# Fitting a Minibinder to a Fis Family Regulator

A phenylalanine juts from a helix of the Fis family transcriptional regulator of Mycobacteroides abscessus, offering a broad ring for a binder to lean against. The site around it runs across hydrophobic helical surfaces bordered by charged side chains. Every structure and binding effect here is computed, not measured.

The target: MNSAESEVAKVKAVINDESAAFTTRVAQASLSTALDVWLKRIARRQVTTTQRARLLRAIERGTAPETMDVQLLHSALLRAAGYDERAAAIAAIEAGATPRDLWTIWGVTPQAVSQRLRSHQRPDTKSATGHKQAAQQRNSSKRAK

The starting 63-residue minibinder: MIISDREFRRAKRARERRLRRHGFSPSFIDALMEAFRIFFEIVRRQWREYRRYLRRRLRRLRR

Backbone model:
Amino acid sequence: MNSAESEVAKVKAVINDESAAFTTRVAQASLSTALDVWLKRIARRQVTTTQRARLLRAIERGTAPETMDVQLLHSALLRAAGYDERAAAIAAIEAGATPRDLWTIWGVTPQAVSQRLRSHQRPDTKSATGHKQAAQQRNSSKRAK
Amino acid sequence: MIISDREFRRAKRARERRLRRHGFSPSFIDALMEAFRIFFEIVRRQWREYRRYLRRRLRRLRR
Repeated sequence: MNSAESEVAKVKAVINDESAAFTTRVAQASLSTALDVWLKRIARRQVTTTQRARLLRAIERGTAPETMDVQLLHSALLRAAGYDERAAAIAAIEAGATPRDLWTIWGVTPQAVSQRLRSHQRPDTKSATGHKQAAQQRNSSKRAK
Repeated sequence: MIISDREFRRAKRARERRLRRHGFSPSFIDALMEAFRIFFEIVRRQWREYRRYLRRRLRRLRR
């Protein structure tokens, strides 16, 4: 009995690890596709491999002027494929997109956007944090993924 | 459930109209549509390769 339970646990662990790795590759493909299409269709620019890598990193950090458009595209791709789009949506908003941009692309209500993005951001009790929370601190990364 | 070609084209046109009403530029809308096409082809290919790889991995694990 222990042997059979051990094998099931090993199979589940492999599936979970490989599923997480695959999700990461899909997210990378989404951002890469968004940038490449943006460069081709909107900017109409050709860039070297080194320039592309620098731009991609800047978009991930939110420091490039292209961040808003590329993160909007990226979020739309993830959502359409059934993956978690919230980090990309927040990155787009931080770069200047509006929630209306998001619900228009997604085809949902404004309330659905607010609720969706609130569930990704930390559960915030800030109004009471300094008075009631003893040592509980919220240093969590906003990207749980 | 399989969406007919006609239903797919209708949904696509509805999204394009919605985006134009919101003020998205034609170039952005074109970029979005091309990104959908390219990305879903990549995902489809990667999913097939992933499934093959996972099956082989799990088969070896049963040792």

All changes are to the binder, and target residues are labelled as such. Each variant is built from the best design so far, the incumbent, and compared with it.

## The hydrophobic middle

Q: Would Phe39→Ile with Phe40→Leu make a stronger or a weaker candidate?

A: Far weaker, the prediction says. Phe39 reaches target Val26, Ala29, Ser30, Leu77 and Ala81, while Phe40 covers target Ala80 and Ala81. The variant cannot be placed reliably. Perhaps smaller side chains underfill this surface, though neither change is tested alone.

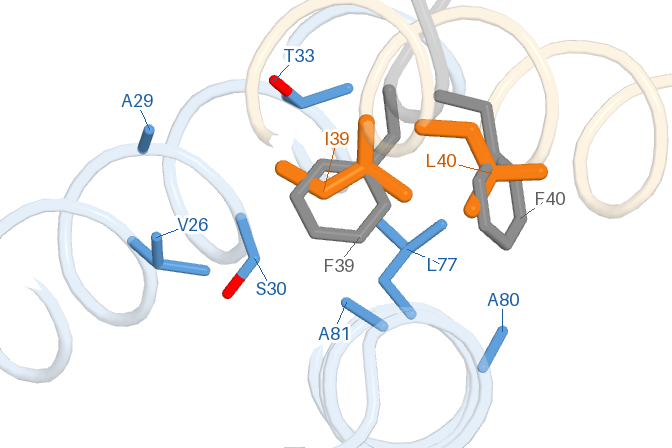
Phe39→Ile and Phe40→Leu near target Val26, Leu77 and Ala81, with old side chains gray, new ones orange and target residues blue. The close-ups each come from a single predicted structure, whose polar contacts are dashed; a bond that most other predictions lack is treated as absent in the text.

Q: Where does Ala31→Trp belong: stronger binder, weaker binder, or no change?

A: A much weaker predicted binder. Ala31 sits against target Arg41 and Ile42, and with tryptophan no dependable arrangement emerges. A space that suits a methyl group probably cannot hold an indole.

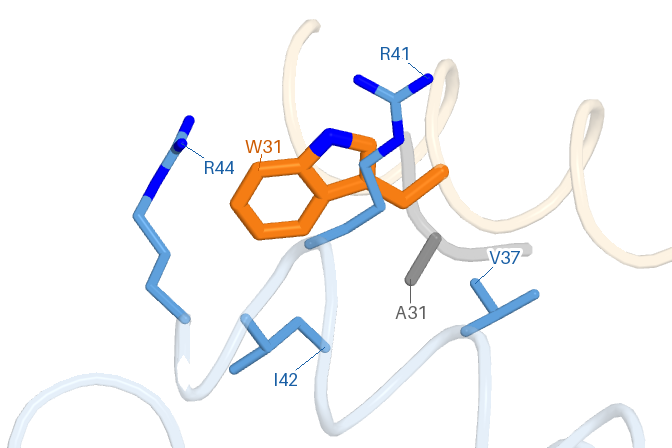
Ala31→Trp beside target Val37, Arg41 and Ile42.

Q: Would you expect Leu32→Phe to help the binder engage?

A: No, it is predicted to hinder. Leucine touches target Leu73; the ring adds target Ala76 and Ile105. However, binder Phe40 leaves target Ala80 and Ala81, suggesting that bulk here disturbs the fit further along.

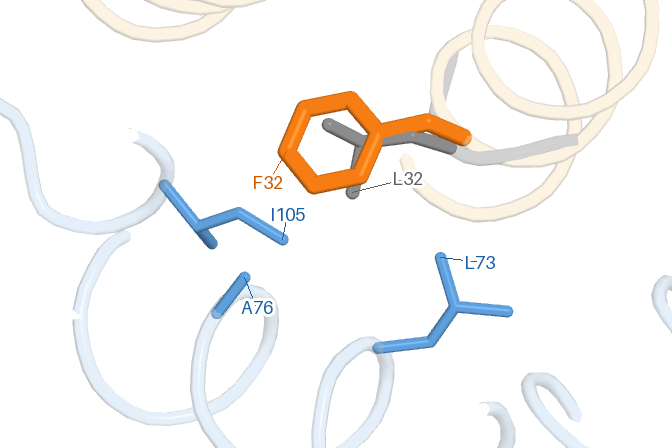
Leu32→Phe among target Leu73, Ala76 and Ile105.

Q: Is the Ala35→Lys variant a stronger or a weaker candidate?

A: Far weaker, as modelled. Ala35 nestles against target Val37 and Leu77, and the variant finds no convincing placement. Lysine likely brings too much length, as well as a charge, to a tight, oily spot.

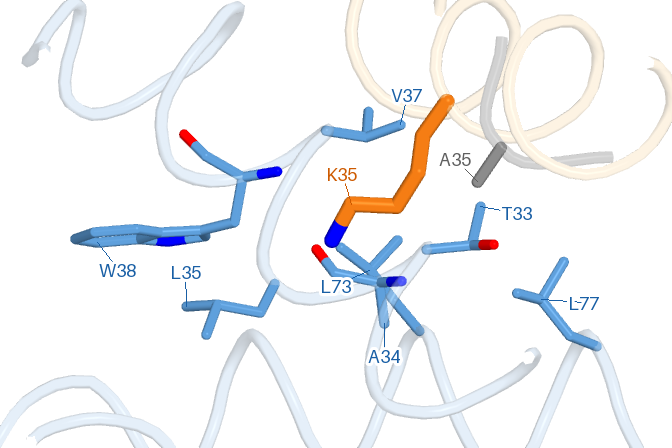
Ala35→Lys, laid onto the earlier design's pose, near target Val37, Leu73 and Leu77.

## Around the binder's turn

Q: Which bin takes Phe28→Arg with Ile42→Glu: stronger, weaker or unchanged?

A: Weaker, by prediction. Phe28 lies among target Ile42, Asp69, Leu72, Leu73 and Ile105, whereas arginine finds no lasting partner. Binder position 42 only grazes the target either way, so the lost ring is the likelier cause, though it is not isolated.

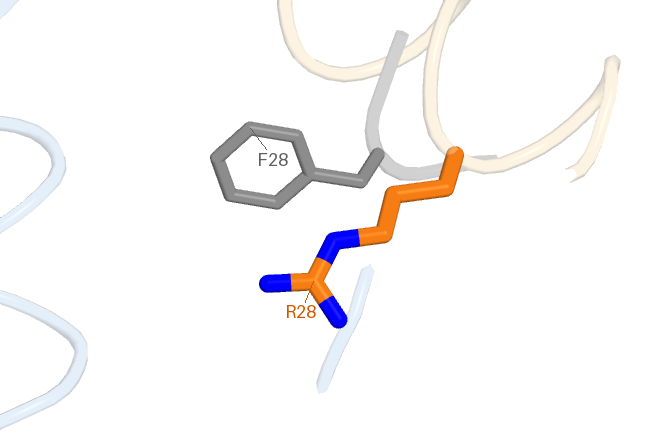
Phe28→Arg, with the old binder laid onto the new pose and no target residue close enough to draw.

Q: Should Phe24→Gln with Phe36→Ile help engagement?

A: No, computed binding suffers. In the binder's loop, position 24 keeps target Thr104 but loses target Asp101 and Ile105. Position 36 keeps target Leu77 and Ala80 but loses target Ala76. Both replacements cover less than the rings do, and either could matter.

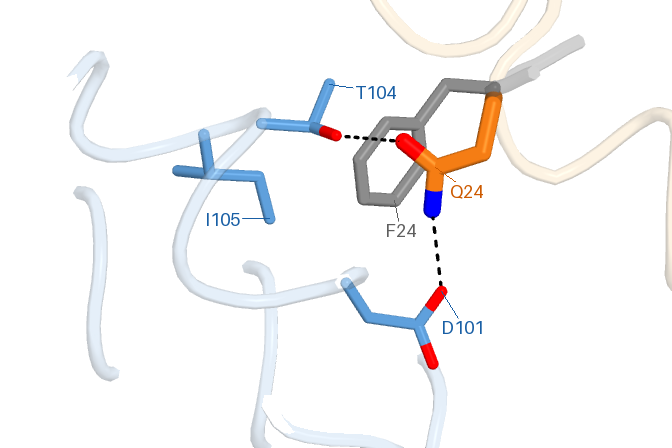
Phe24→Gln beside target Asp101, Thr104 and Ile105.

Q: Does Leu32→Met give a stronger or a weaker candidate?

A: Neither; it is predicted to be about equivalent. Flexible methionine retains target Leu73 and reaches target Ile105 without evident benefit, so leucine stays.

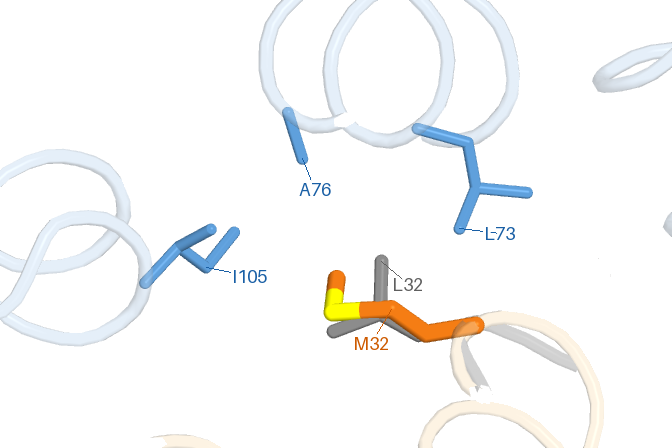
Leu32→Met among target Leu73, Ala76 and Ile105.

## The far end of the second helix

Q: How would you sort Tyr50→Leu with Leu61→Pro: stronger, weaker or unchanged?

A: Essentially unchanged in the prediction, and not adopted. Leu50 still meets target Phe22, the jutting ring, but gives up target Glu18 and a hydrogen bond to the backbone of target Ser19. Pro61 lets go of target Val11 and Val14. This end appears forgiving.

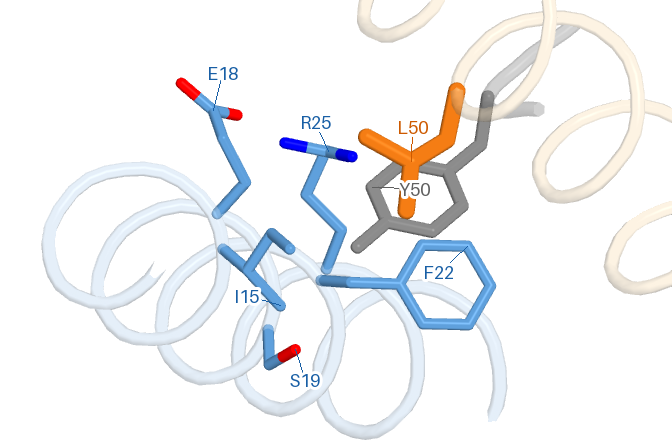
Tyr50→Leu near target Glu18, Ser19 and Phe22.

Q: Would Leu61→Ile help the binder engage?

A: No, modelled engagement seems unaffected. Isoleucine keeps target Val14 and trades target Val11 for target Lys10, apparently an even exchange. The incumbent stands.

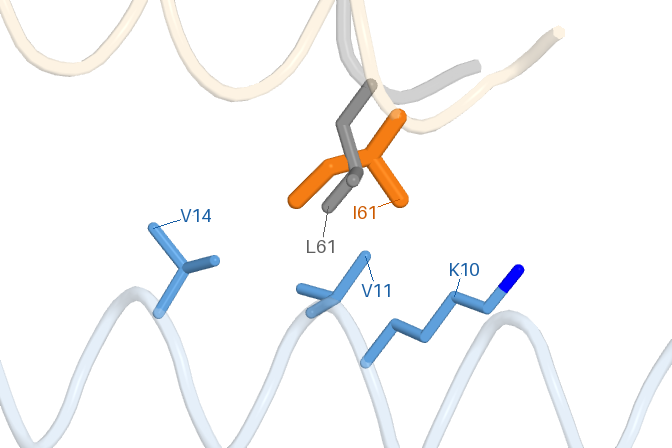
Leu61→Ile beside target Lys10, Val11 and Val14.

## From the middle back to the turn

Q: Would Ala35→Met with Gln46→Leu be a stronger or a weaker candidate?

A: Far weaker, by computation. Methionine adds target Ala34 and Leu73 to alanine's contacts, and position 46 stays on target Phe22. Yet binder Phe24 loses target Asp101 and Ile105. Alongside the lysine result, this suggests that position 35 has little room, although Leu46 may contribute.

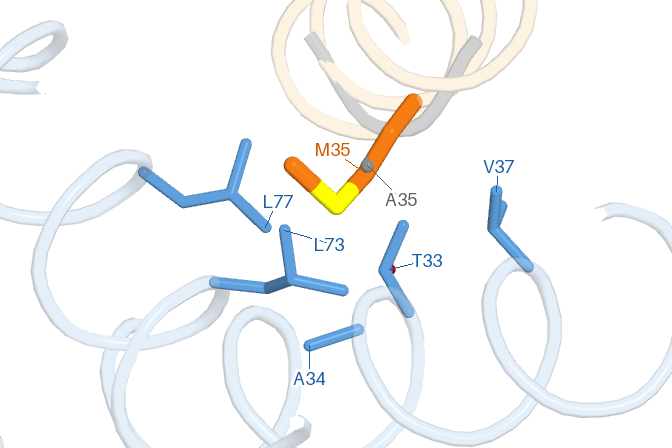
Ala35→Met among target Ala34, Val37, Leu73 and Leu77.

Q: Stronger, weaker or unchanged: where does Ser27→Asn with Ile42→Pro fall?

A: With the weaker predicted binders. Position 27 skims target Arg41 and Ile42 before and after, while proline loses isoleucine's faint touch on target Ala29 and Thr33. Those contacts explain little, but a mid-helix proline breaks backbone hydrogen bonding and may bend the binder.

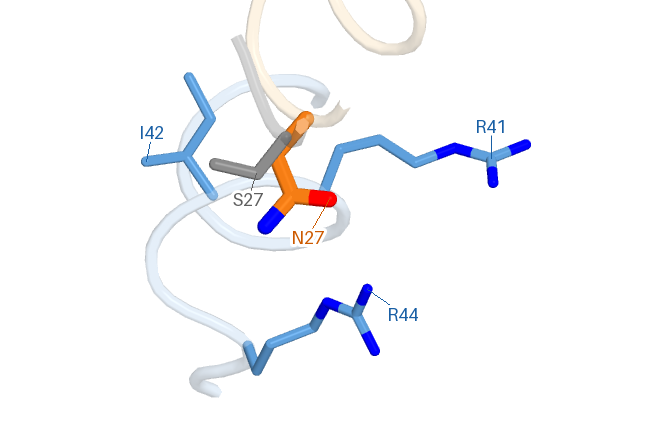
Ser27→Asn near target Arg41, Ile42 and Arg44.

Q: Do you expect Phe24→Tyr with Ser27→Thr to help?

A: No, predicted engagement stays about level. Tyr24 turns a contact with target Asp101 into a hydrogen bond, and Thr27 settles against target Ile42. Binder Phe28, however, loses target Ile42 and Asp69, perhaps cancelling the gains. The starting design remains the incumbent.

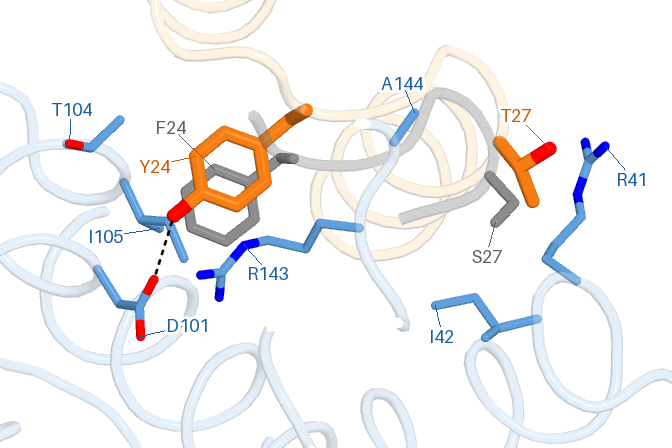
Phe24→Tyr and Ser27→Thr near target Ile42, Asp101, Thr104 and Ile105.

## The middle and the binder's N-terminal stretch

Q: Would Ile2→His with Leu32→Val make a stronger or a weaker candidate?

A: Stronger, the prediction says, and both changes enter the incumbent. Position 2 has no stable target partner in either form. Valine keeps leucine's contact with target Leu73, which binder Ala35 now reaches too. A shorter side chain may let the helix sit closer, but the credit cannot be divided.

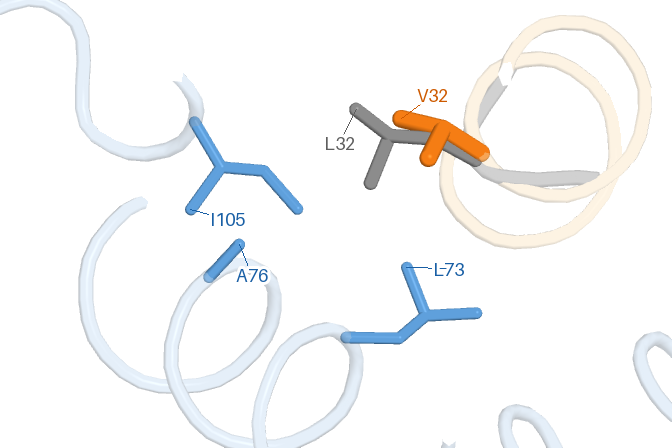
Leu32→Val among target Leu73, Ala76 and Ile105.

Q: Which bin suits Lys12→Ala: stronger, weaker or unchanged?

A: Stronger, as computed, so it joins His2 and Val32 in the incumbent. Neither residue holds onto the target, and the added touch between binder Glu34 and target Lys40 hardly explains the result. Alanine favors helices and may steady the binder's first one.

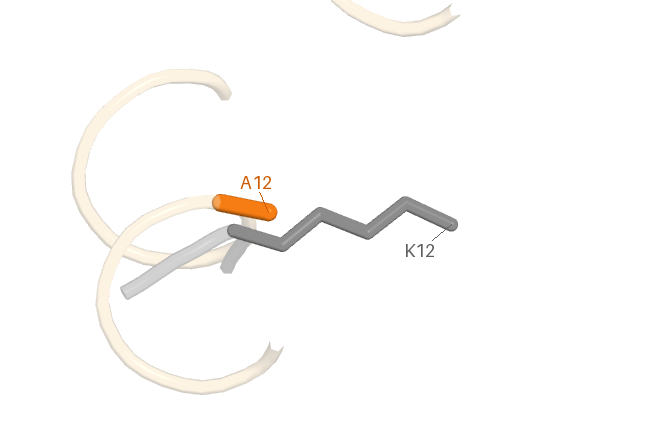
Lys12→Ala, with no target residue near enough to draw.

## The polar borders

Q: Would you expect Glu34→Ser with Leu61→Gly to aid engagement?

A: No, it is predicted to hinder greatly. Glu34 forms salt bridges with target Lys40 and Arg41; serine manages only a hydrogen bond to the latter. Gly61 abandons target Val11 and Val14. Since position 61 tolerates a similar loss with proline, suspicion falls mainly on the missing charge.

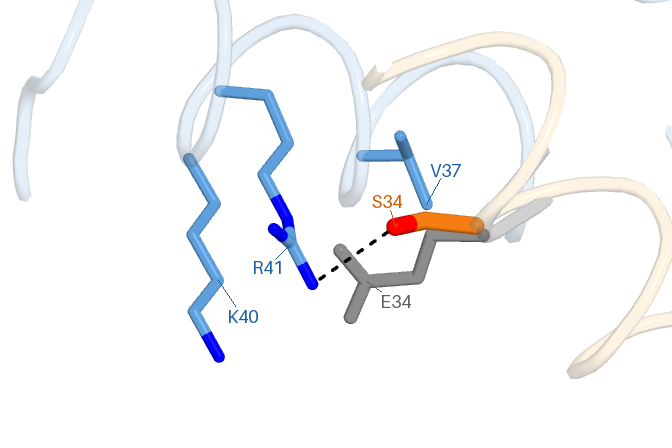
Glu34→Ser beside target Val37, Lys40 and Arg41.

Q: Is Ser27→Glu with Phe28→Tyr a stronger or a weaker candidate?

A: Weaker, as modelled. Glu27 gains a salt bridge to target Arg44, but position 28 loses target Asp69 and Ile105, keeping only target Ile42. The added hydroxyl may fit poorly in this largely hydrophobic patch, though either change could be responsible.

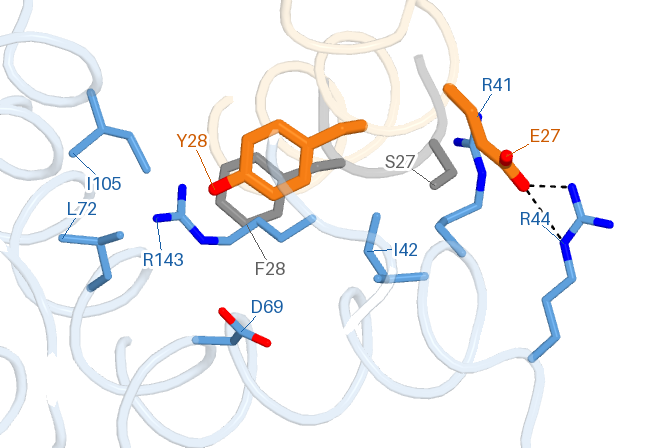
Phe28→Tyr and Ser27→Glu near target Ile42, Arg44, Asp69 and Ile105.

Q: How does Arg18→Met with His22→Gln sort: stronger, weaker or unchanged?

A: Much weaker in the prediction. In the first helix, Arg18 hydrogen-bonds to the backbone of target Thr104; methionine touches that residue but has no side-chain donor. Gln22 gains a hydrogen bond to target Arg100 while losing histidine's contact with target Trp103. Together they seem to loosen this edge.

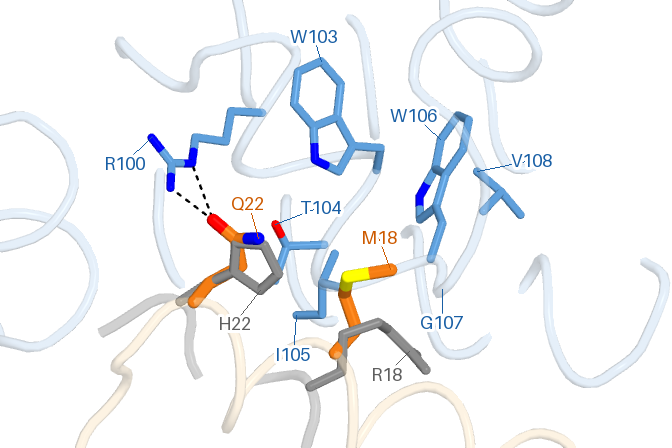
Arg18→Met and His22→Gln near target Arg100, Trp103 and Thr104.

Q: Should Arg18→Met with Tyr53→Arg help the binder engage?

A: No, it is expected to hinder. Met18 lies against target Trp103, Thr104 and Gly107, again without the backbone bond. Arg53 replaces a hydrogen bond to target Glu18 with a salt bridge, but approaches the like charge of target Arg25. The lost backbone bond or the repulsion could each explain the setback.

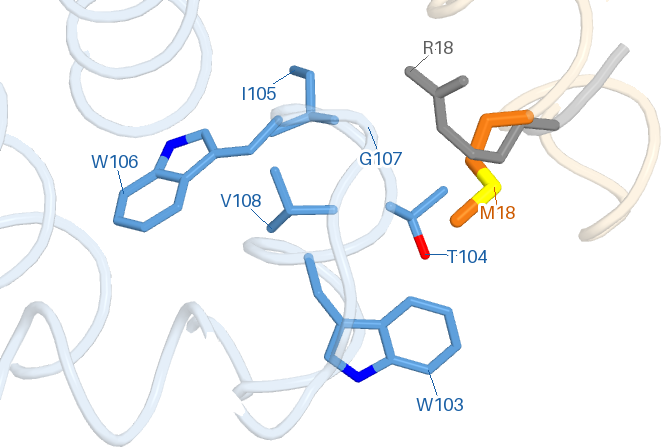
Arg18→Met beside target Trp103, Thr104 and Gly107.

## The whole interface

The best design carries Ile2→His, Lys12→Ala and Leu32→Val. It is predicted to bind far better than the start, with a confidently modelled interface.

Its sequence: MHISDREFRRAARARERRLRRHGFSPSFIDAVMEAFRIFFEIVRRQWREYRRYLRRRLRRLRR

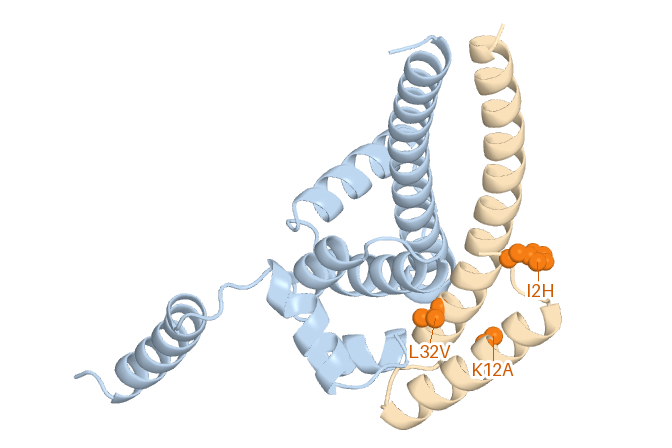
The final complex, with the target pale blue, the binder pale orange and side chains that differ from the start as orange spheres.

The predictions favor a hydrophobic binder face with large and small side chains in particular places. Phenylalanines suit 28, 36, 39 and 40, and loop position 24 accepts phenylalanine or tyrosine. Alanines suit 31 and 35, where the target presses close. At 32, valine, tested alongside His2, fares best and phenylalanine worst.

At the borders, they favor an acid at 34 facing target Lys40 and Arg41, and a hydrogen-bond donor such as arginine at 18 for the backbone of target Thr104, with His22 nearby. Away from the interface, alanine is preferred to lysine at 12, while positions 50 and 61 appear to allow some freedom.

They argue against bulk at 31 or 35, shrinking the central rings, polar replacements at 28 and proline in mid-helix. An added contact is no guarantee of better predicted binding, because it can cost the fit elsewhere.